The starting design is an 86-residue minibinder that lays two helices against a glutaredoxin-like protein from Sordariomycetes.

Target sequence: MFVTRRLLQACRITLFSRDTCGLCTQAKGVLSDVWDKRPFQYTEVDLAKPEFKHWKNLYDFDIPVIHISKSDTPEEDINKVGKAIKLMHRFTTEQVEAKMDQVEGV

Starting binder sequence: GEESEEAIARRIRSAYQMIIMYLRQIEEMGADSVIRKSRRIAERLNVKELKVLKLMLEESGVDYAPIVIALVEEVIKEKEEAEAMQ

Here is the predicted structure of the unmutated complex.
């Protein structure tokens, strides 16, 4: 019995990154490997873009940063980052999956 | 089905952004890996969603996009053939 397409993308993962970021390359590889096993909705916030200056001010020295949330939650709100489920700097596929489990309530 | 237009759009955008991320890392990942991973993404979409994804890739201007466009066309063809056999 196949899981419905909705259930296969229960999480959204938002990557905060810049093109000139060596650790960001490794993070993208981790996210690619996780996606192969457990599809999620992927969104990237490019800190080089002026519309994301508020995120750059917060995260520029910490990238790569990911937020893990339910796919149906509102878009990222910088005023609520203290409550965000997140990983920073270096993280593994196992760590990402553990956060996805936390978001899904498993 | 009952899926909202917003949920469908997010799924297509998510697939697109993931594929663009792979294409931009093609030198690190290798073309074979980009093709394999992009096919796995495409296989999870229906024909209508794949046609939108193809248009987005055609307009992207990203290097090597034609490689993924060709595989998206193949997946569309495979899914159309599978639907016709039901």
């Amino acid at each position: 019995m196949f899981v419905t397409r909705r259930l296969l993308q229960a999480c959204r993962i938002t990557l905060f990154s810049r093109d000139t970021c060596g650790l960001c390359t490794q993070a993208k590889g981790v996210l690619s490997d996780v996606w192969d096993k457990r599809p999620f909705q992927y969104t990237e916030v490019d800190l080089a873009k002026p519309e994301f200056k508020h995120w750059k001010n917060l995260y520029d020295f910490d990238i790569p940063v990911i937020h893990i949330s339910k796919s149906d939650t509102p878009e990222e709100d910088i005023n609520k980052v203290g409550k965000a489920i997140k990983l920073m700097h270096r993280f593994t596929t196992e760590q990402v999956e553990a956060k996805m489990d936390q978001v899904e309530g498993v | 089905g009952e899926e909202s237009e917003e949920a469908i759009a997010r799924r297509i955008r998510s697939a697109y952004q993931m594929i663009i991320m792979y294409l931009r890392q093609i030198e690190e990942m290798g073309a074979d890996s980009v093709i394999r991973k992009s096919r796995r993404i495409a296989e999870r979409l229906n024909v209508k969603e794949l046609k939108v994804l193809k248009l987005m890739l055609e307009e992207s201007g990203v290097d090597y996009a034609p490689i993924v466009i060709a595989l998206v066309e193949e997946v569309i063809k495979e899914k159309e053939e599978a639907e016709a056999m039901q």

On binder helix 1, Q17, M18, M21 and Q25 cover a surface formed by the target's K28, W35, F40 and Y42. Nearer the start of that helix, R10 and S14 rest against target Q41, and S14 hydrogen-bonds to the backbone of target Y42. Helix 2 brings I41 and R44 up to target W35, while its K37 forms salt bridges with target D33 and D36, and its R40 also pairs with that D36.

Every structure and every effect on binding described here comes from computation, not experiment. Each variant is made from, and compared with, the best design so far, called the parent.

The first variant combines Y22L in helix 1 with S33Y in helix 2. Binder Y22 lies against target S32 and hydrogen-bonds to it, whereas S33 has no lasting partner. The variant's predicted grip on the target is tighter than before, and both mutations are carried forward. L22 only grazes target S32, and Y33 brushes target G29, S32 and D33. Nearby, binder M18, Q25 and M29 gain contacts with target S32, T25 and K28, respectively. Helix 1 may settle more closely, though neither mutation can be credited alone.

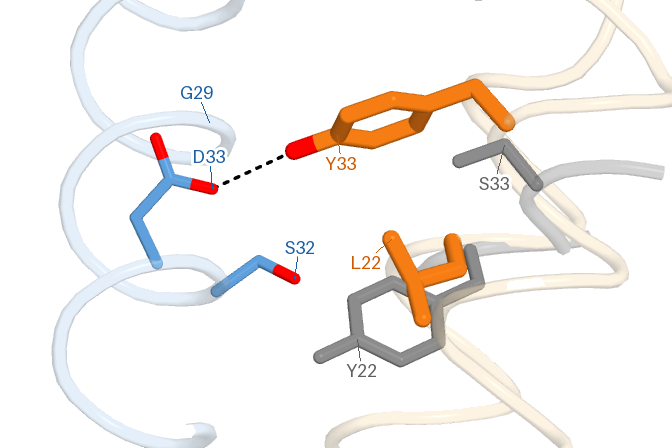
Y22L and S33Y beside target G29, S32 and D33, with old side chains in gray, new ones in orange and target residues in blue. Throughout, dashed lines are the polar contacts of just the one model drawn; the description keeps to bonds found in a majority of the models.

Q25R replaces a helix 1 glutamine that hydrogen-bonds to target T25 and leans on target K28. Evaluated for its effect on binding, it receives an unfavorable prediction. The arginine keeps a hydrogen bond to target T25 and reaches the backbone of target D19, but it puts a positive charge beside target K28. That repulsion probably outweighs the added bond.

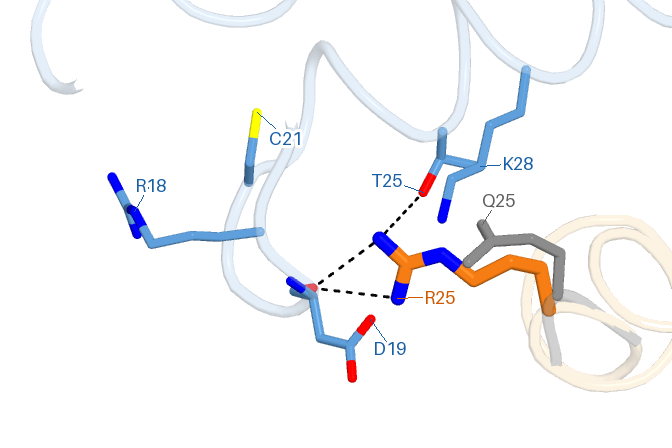
Q25R with target D19, T25 and K28.

M18W and M21N alter the middle of helix 1, where M18 touches target S32, W35 and Y42, and M21 touches target K28 and Y42. Per the model, the pair probably lowers affinity sharply. The variant cannot be placed reliably on the target, so its contacts are unknown. Crowding by tryptophan and loss of nonpolar surface with asparagine are both plausible causes.

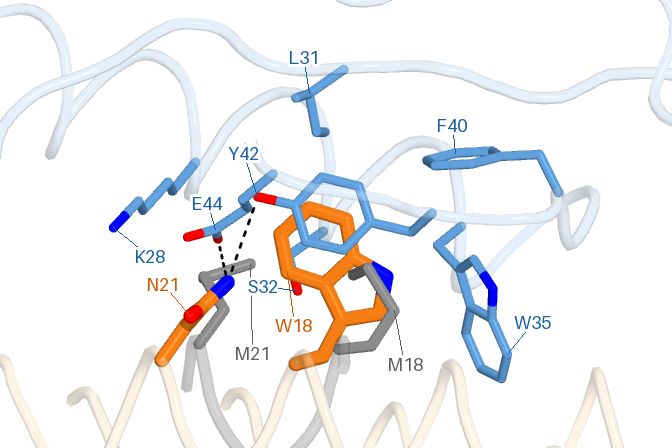
M18W and M21N with target K28, S32, W35, F40 and Y42.

K37D reverses the charge of the helix 2 lysine that pairs with target D33 and D36. Introduced into the parent, it produces a large loss in predicted binding. The aspartate hydrogen-bonds to target S32, but it forfeits the salt bridges and sits close to target D33. Placing an acid against this acidic patch is the likely cost.

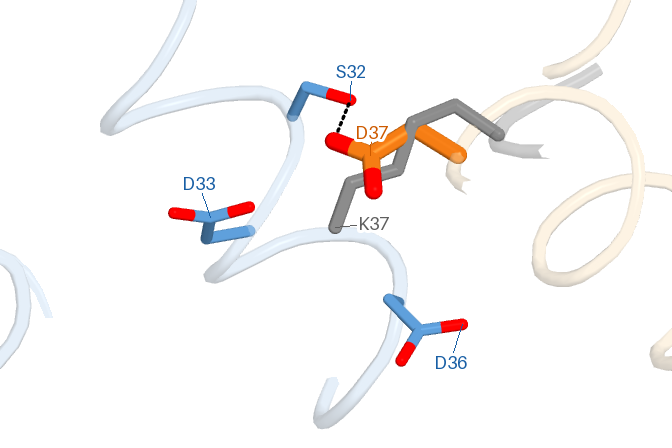
K37D with target S32, D33 and D36.

M21R and L22F replace the methionine lying across target K28 and Y42 and the leucine that grazes target S32. This variant's modelled grip is far looser than the parent's. No dependable binding geometry emerges to explain why. Arginine may be poorly suited to a nonpolar contact beside a target lysine, but the bulkier phenylalanine could also contribute.

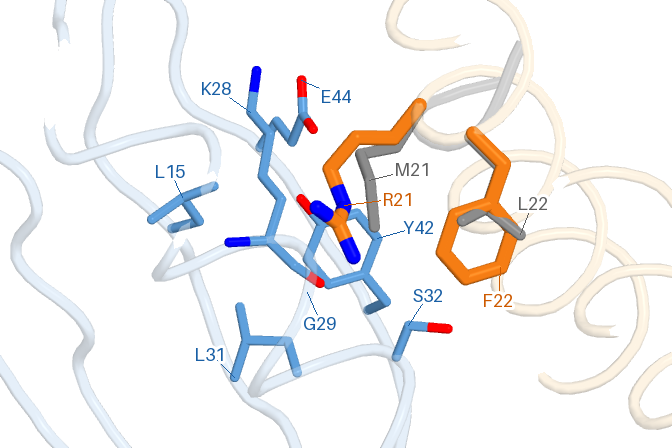
M21R and L22F, laid onto the parent's pose, with target K28, G29, S32 and Y42.

L22R changes the same leucine, this time with R44F in helix 2. Binder R44 rests on target W35 and P39 and hydrogen-bonds to the backbone of target D36. The computed verdict on binding is unfavorable. R22 hydrogen-bonds to target S32 and pairs with target D36, while F44 meets target L7, W35 and P39. These gains may not repay the loss of R44's hydrogen bond and of helix 1 contacts with target T25 and K28.

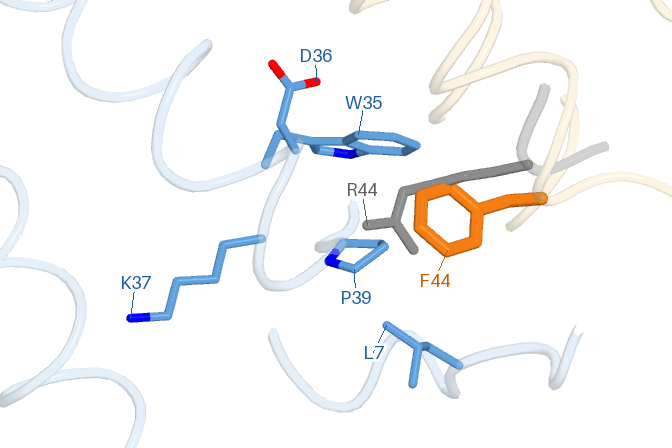
R44F with target L7, W35, D36 and P39.

M18I puts a branched side chain in place of the methionine that touches target S32, W35 and Y42. According to the model, it probably leaves affinity about the same, and the parent is retained. I18 contacts target W35, F40 and Y42, and binder A15 reaches target W35, although S14 loses its bond to the target Y42 backbone. Isoleucine appears to cover the aromatic patch about as well as methionine.

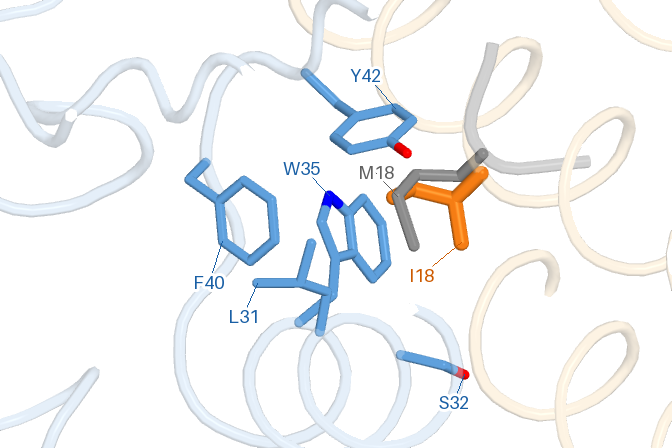
M18I with target S32, W35, F40 and Y42.

D32R and Y33E change neighbors in helix 2, where D32 has no persistent target contact and Y33 skims target G29, S32 and D33. Together they produce a loss in predicted binding. Neither new residue engages the target, and binder K37 loses its salt bridge to target D36. A glutamate near the acidic patch may be unwelcome, but its effect cannot be separated from that of D32R.

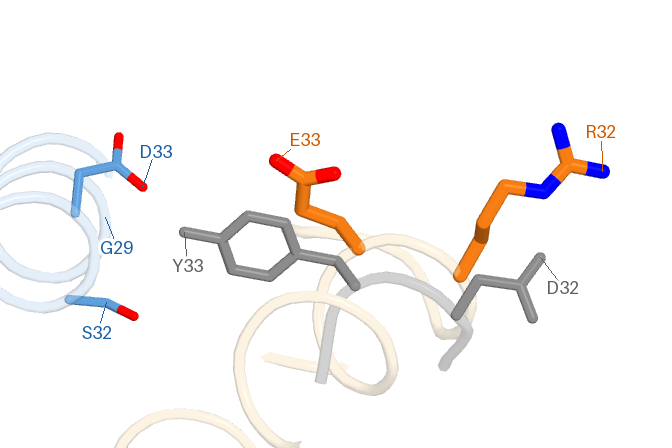
Y33E and D32R with target G29, S32 and D33.

Y33N replaces that lightly engaged tyrosine, while I41V shortens a helix 2 side chain resting on target W35. The variant's grip is predicted to be looser than before. N33 makes no lasting contact, V41 still meets the tryptophan, and binder K37 again parts from target D36. The two smaller side chains may leave helix 2 less snugly fitted.

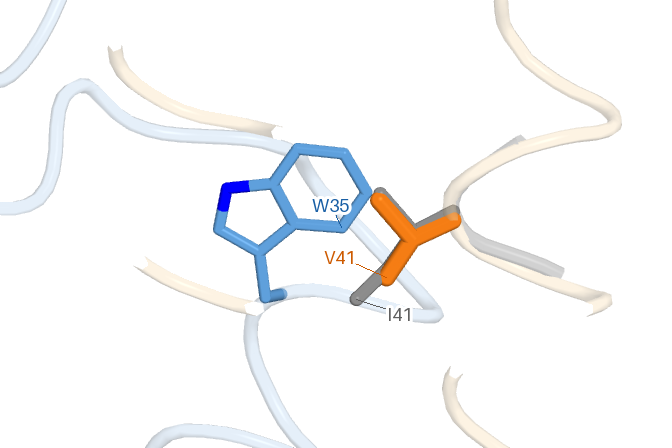
I41V with target W35.

R24K changes a helix 1 residue with no regular target partner, and K37Y replaces the lysine that pairs with target D33 and D36. Assessed for its effect on binding, the pair is predicted to be neutral and is not kept. K24 stays clear of the target, while Y37 lies against target S32 and D33 and hydrogen-bonds to the latter. These contacts may make up for the salt bridges, suggesting that a positive charge is not essential here.

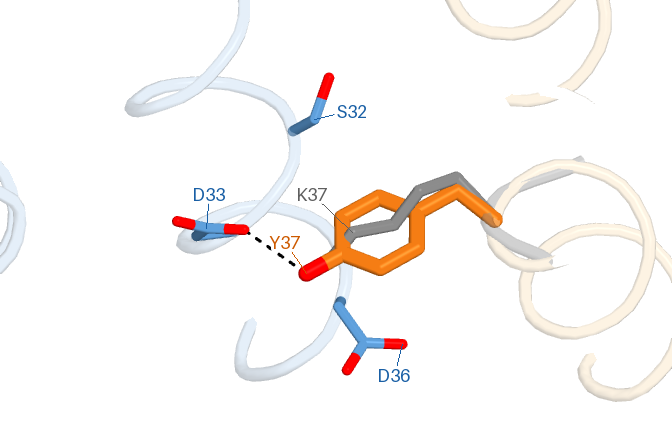
K37Y with target S32, D33 and D36.

R11Y and L22S both fall in helix 1, where the parent's R11 contacts target L8 and Q9, and L22 just reaches target S32. Per the model, they probably lower affinity. Y11 touches target Q9, W35 and P39, whereas S22 has no stable contact. Binder S14 loses its hydrogen bonds to the backbone of target F40 and Y42, and Q25 loses its bond to target T25, which suggests a less favorable seating of the helix.

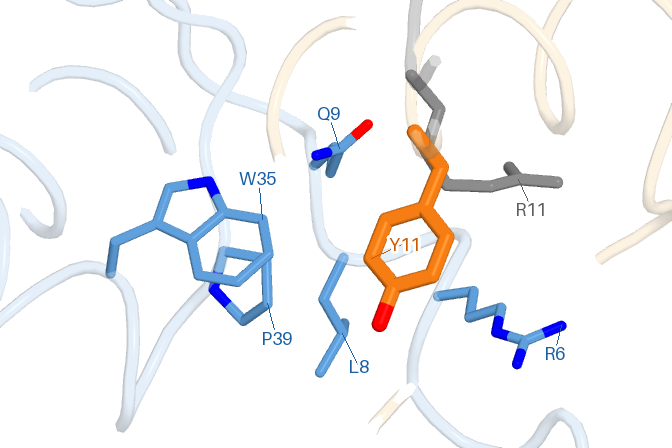
R11Y with target L8, Q9, W35 and P39.

Q25E puts an acid in place of the glutamine that contacts target T25 and K28. Introduced into the parent, it produces a gain in predicted binding, and this variant becomes the new parent. E25 preserves both the hydrogen bond and the side-chain packing, and adds a salt bridge to target K28. Together with the opposite result for arginine, this points to charge complementarity as the likely reason.

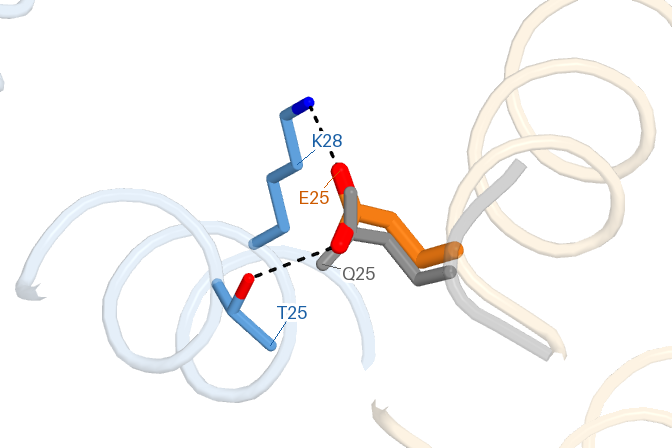
Q25E with target T25 and K28.

Y33E and R44K alter the tyrosine that skims the target helix and the arginine that contacts target W35, P39 and the D36 backbone. The modelled grip is about as tight as before, so the parent stands. E33 has no lasting partner. K44 keeps the tryptophan contact and backbone bond and forms a salt bridge to target D36, while binder K37 loses its own bridge to that residue. The exchanges may roughly cancel.

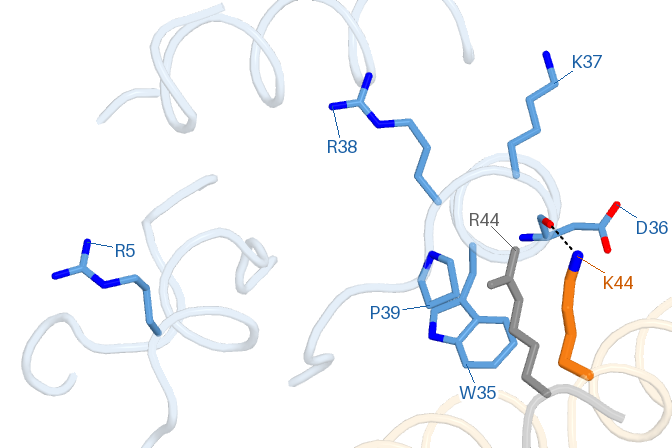
R44K with target W35, D36 and P39.

M21F and I41V change two nonpolar contacts, M21 against target K28 and Y42, and I41 against target W35. The computed call on binding is strongly unfavorable. Both new residues keep those partners, but binder M18 loses touch with target Y42, and E25 loses its hydrogen bond to target T25. The rigid ring may displace neighbors that flexible methionine accommodates, although I41V, present in an earlier unfavorable variant, may share responsibility.

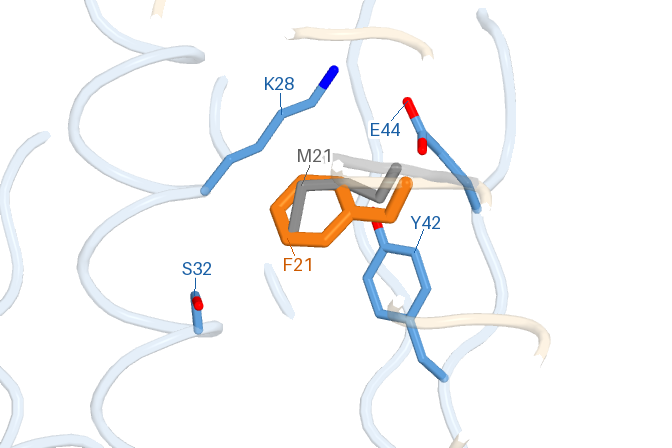
M21F with target K28, S32, Y42 and E44.

R10L replaces a helix 1 arginine lying against target Q41, and N46Y changes a loop residue without a consistent target contact. The model indicates that they probably do not alter affinity, and neither is retained. L10 only brushes target Q9 and Q41, and Y46 remains unengaged. The arginine's contact therefore seems to contribute little.

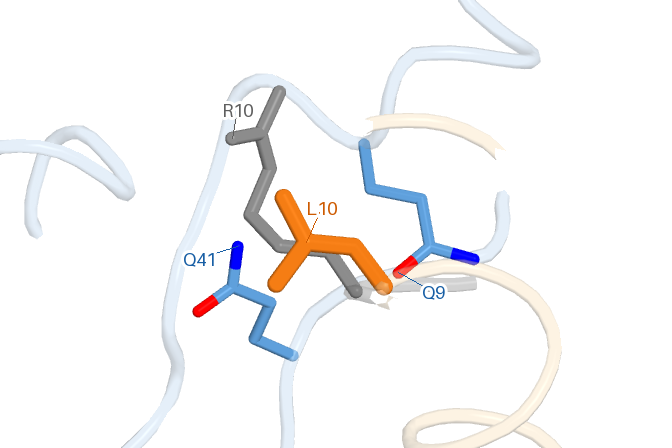
R10L with target Q9 and Q41.

E49V removes a negative charge from helix 3, at a position that makes no sustained contact with the target. Placed in the parent, it produces a loss in computed binding. The valine makes no such contact either, and the rest of the interface is unchanged, so the contacts do not explain this result.

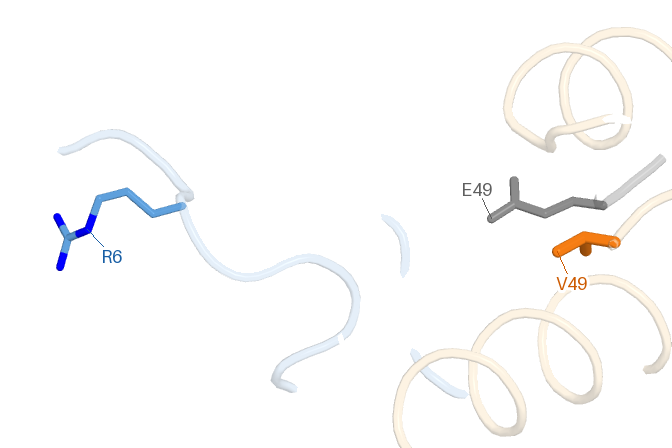
E49V with target R6.

M18V and E49D shorten both the methionine that now spans target S32, W35, F40 and Y42 and the unengaged helix 3 glutamate. The expected grip is looser than the parent's. V18 reaches only target W35, and D49 finds no partner. Valine is probably too small to cover the patch as methionine and isoleucine do, though E49D may also matter.

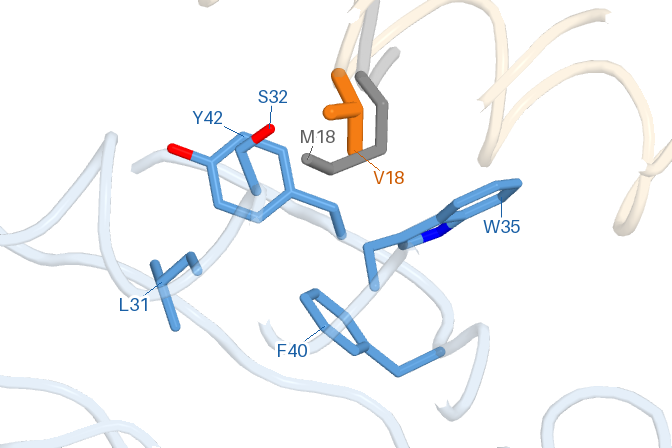
M18V with target S32, W35, F40 and Y42.

E28K reverses the charge of a helix 1 glutamate that lightly touches target T25, and R40K replaces a helix 2 arginine paired with target D36. Evaluated for binding, the pair receives a strongly favorable prediction, and both mutations are kept. Binder K28 now rests against target T25, while K40 only grazes target D36, without the salt bridge. The closer contact or the charge reversal at position 28 may help, but the mutations are not tested separately, and these modest contact changes do not fully explain so large a gain.

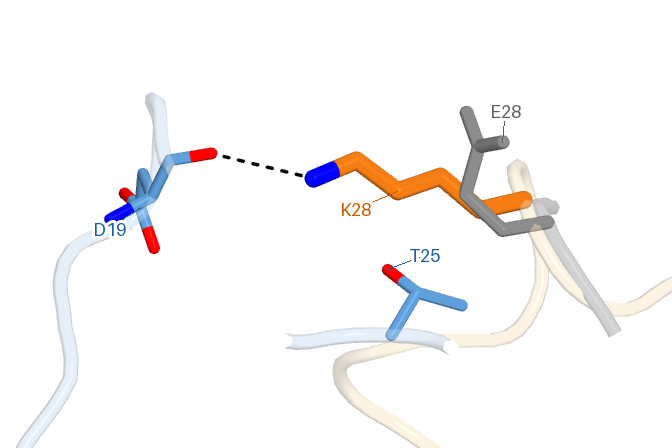
E28K with target D19 and T25.

The best design overall carries Y22L, Q25E, E28K, S33Y and R40K. Its predicted binding is far better than that of the starting design, and its interface is modelled with confidence.

Final binder sequence: GEESEEAIARRIRSAYQMIIMLLREIEKMGADYVIRKSRKIAERLNVKELKVLKLMLEESGVDYAPIVIALVEEVIKEKEEAEAMQ

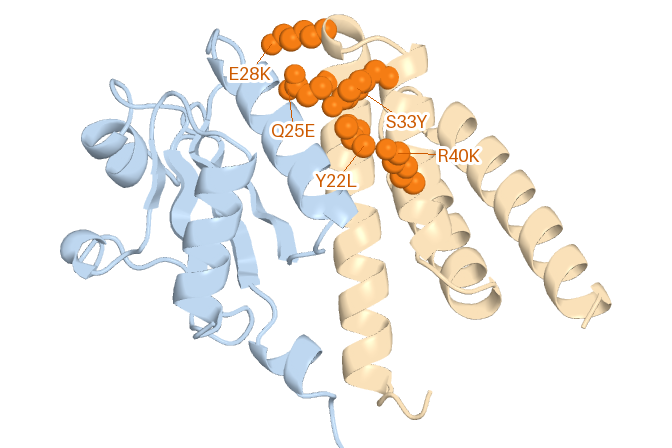
The final complex, with the target in pale blue, the binder in pale orange and side chains that differ from the start as orange spheres.

The predictions favor a binder that covers target W35, F40 and Y42 with medium-sized nonpolar side chains: methionine or isoleucine at binder position 18, methionine at 21 and isoleucine at 41. Around this core, binder S14 hydrogen-bonds to target W35 and the F40 backbone, and a long basic residue at 44 lies against the same tryptophan. Glutamate at 25 is favored opposite target K28, while position 37 suits lysine, or apparently tyrosine, beside the target's acidic D33 and D36. Binder L22 with Y33, and K28 with K40, are supported only as pairs.

The predictions most directly disfavor like charges across the interface, as with arginine at binder position 25 or aspartate at 37, and, for unclear reasons, valine at 49. Combined mutations also argue against tryptophan or valine at 18, polar or aromatic replacements at 21, and valine at 41.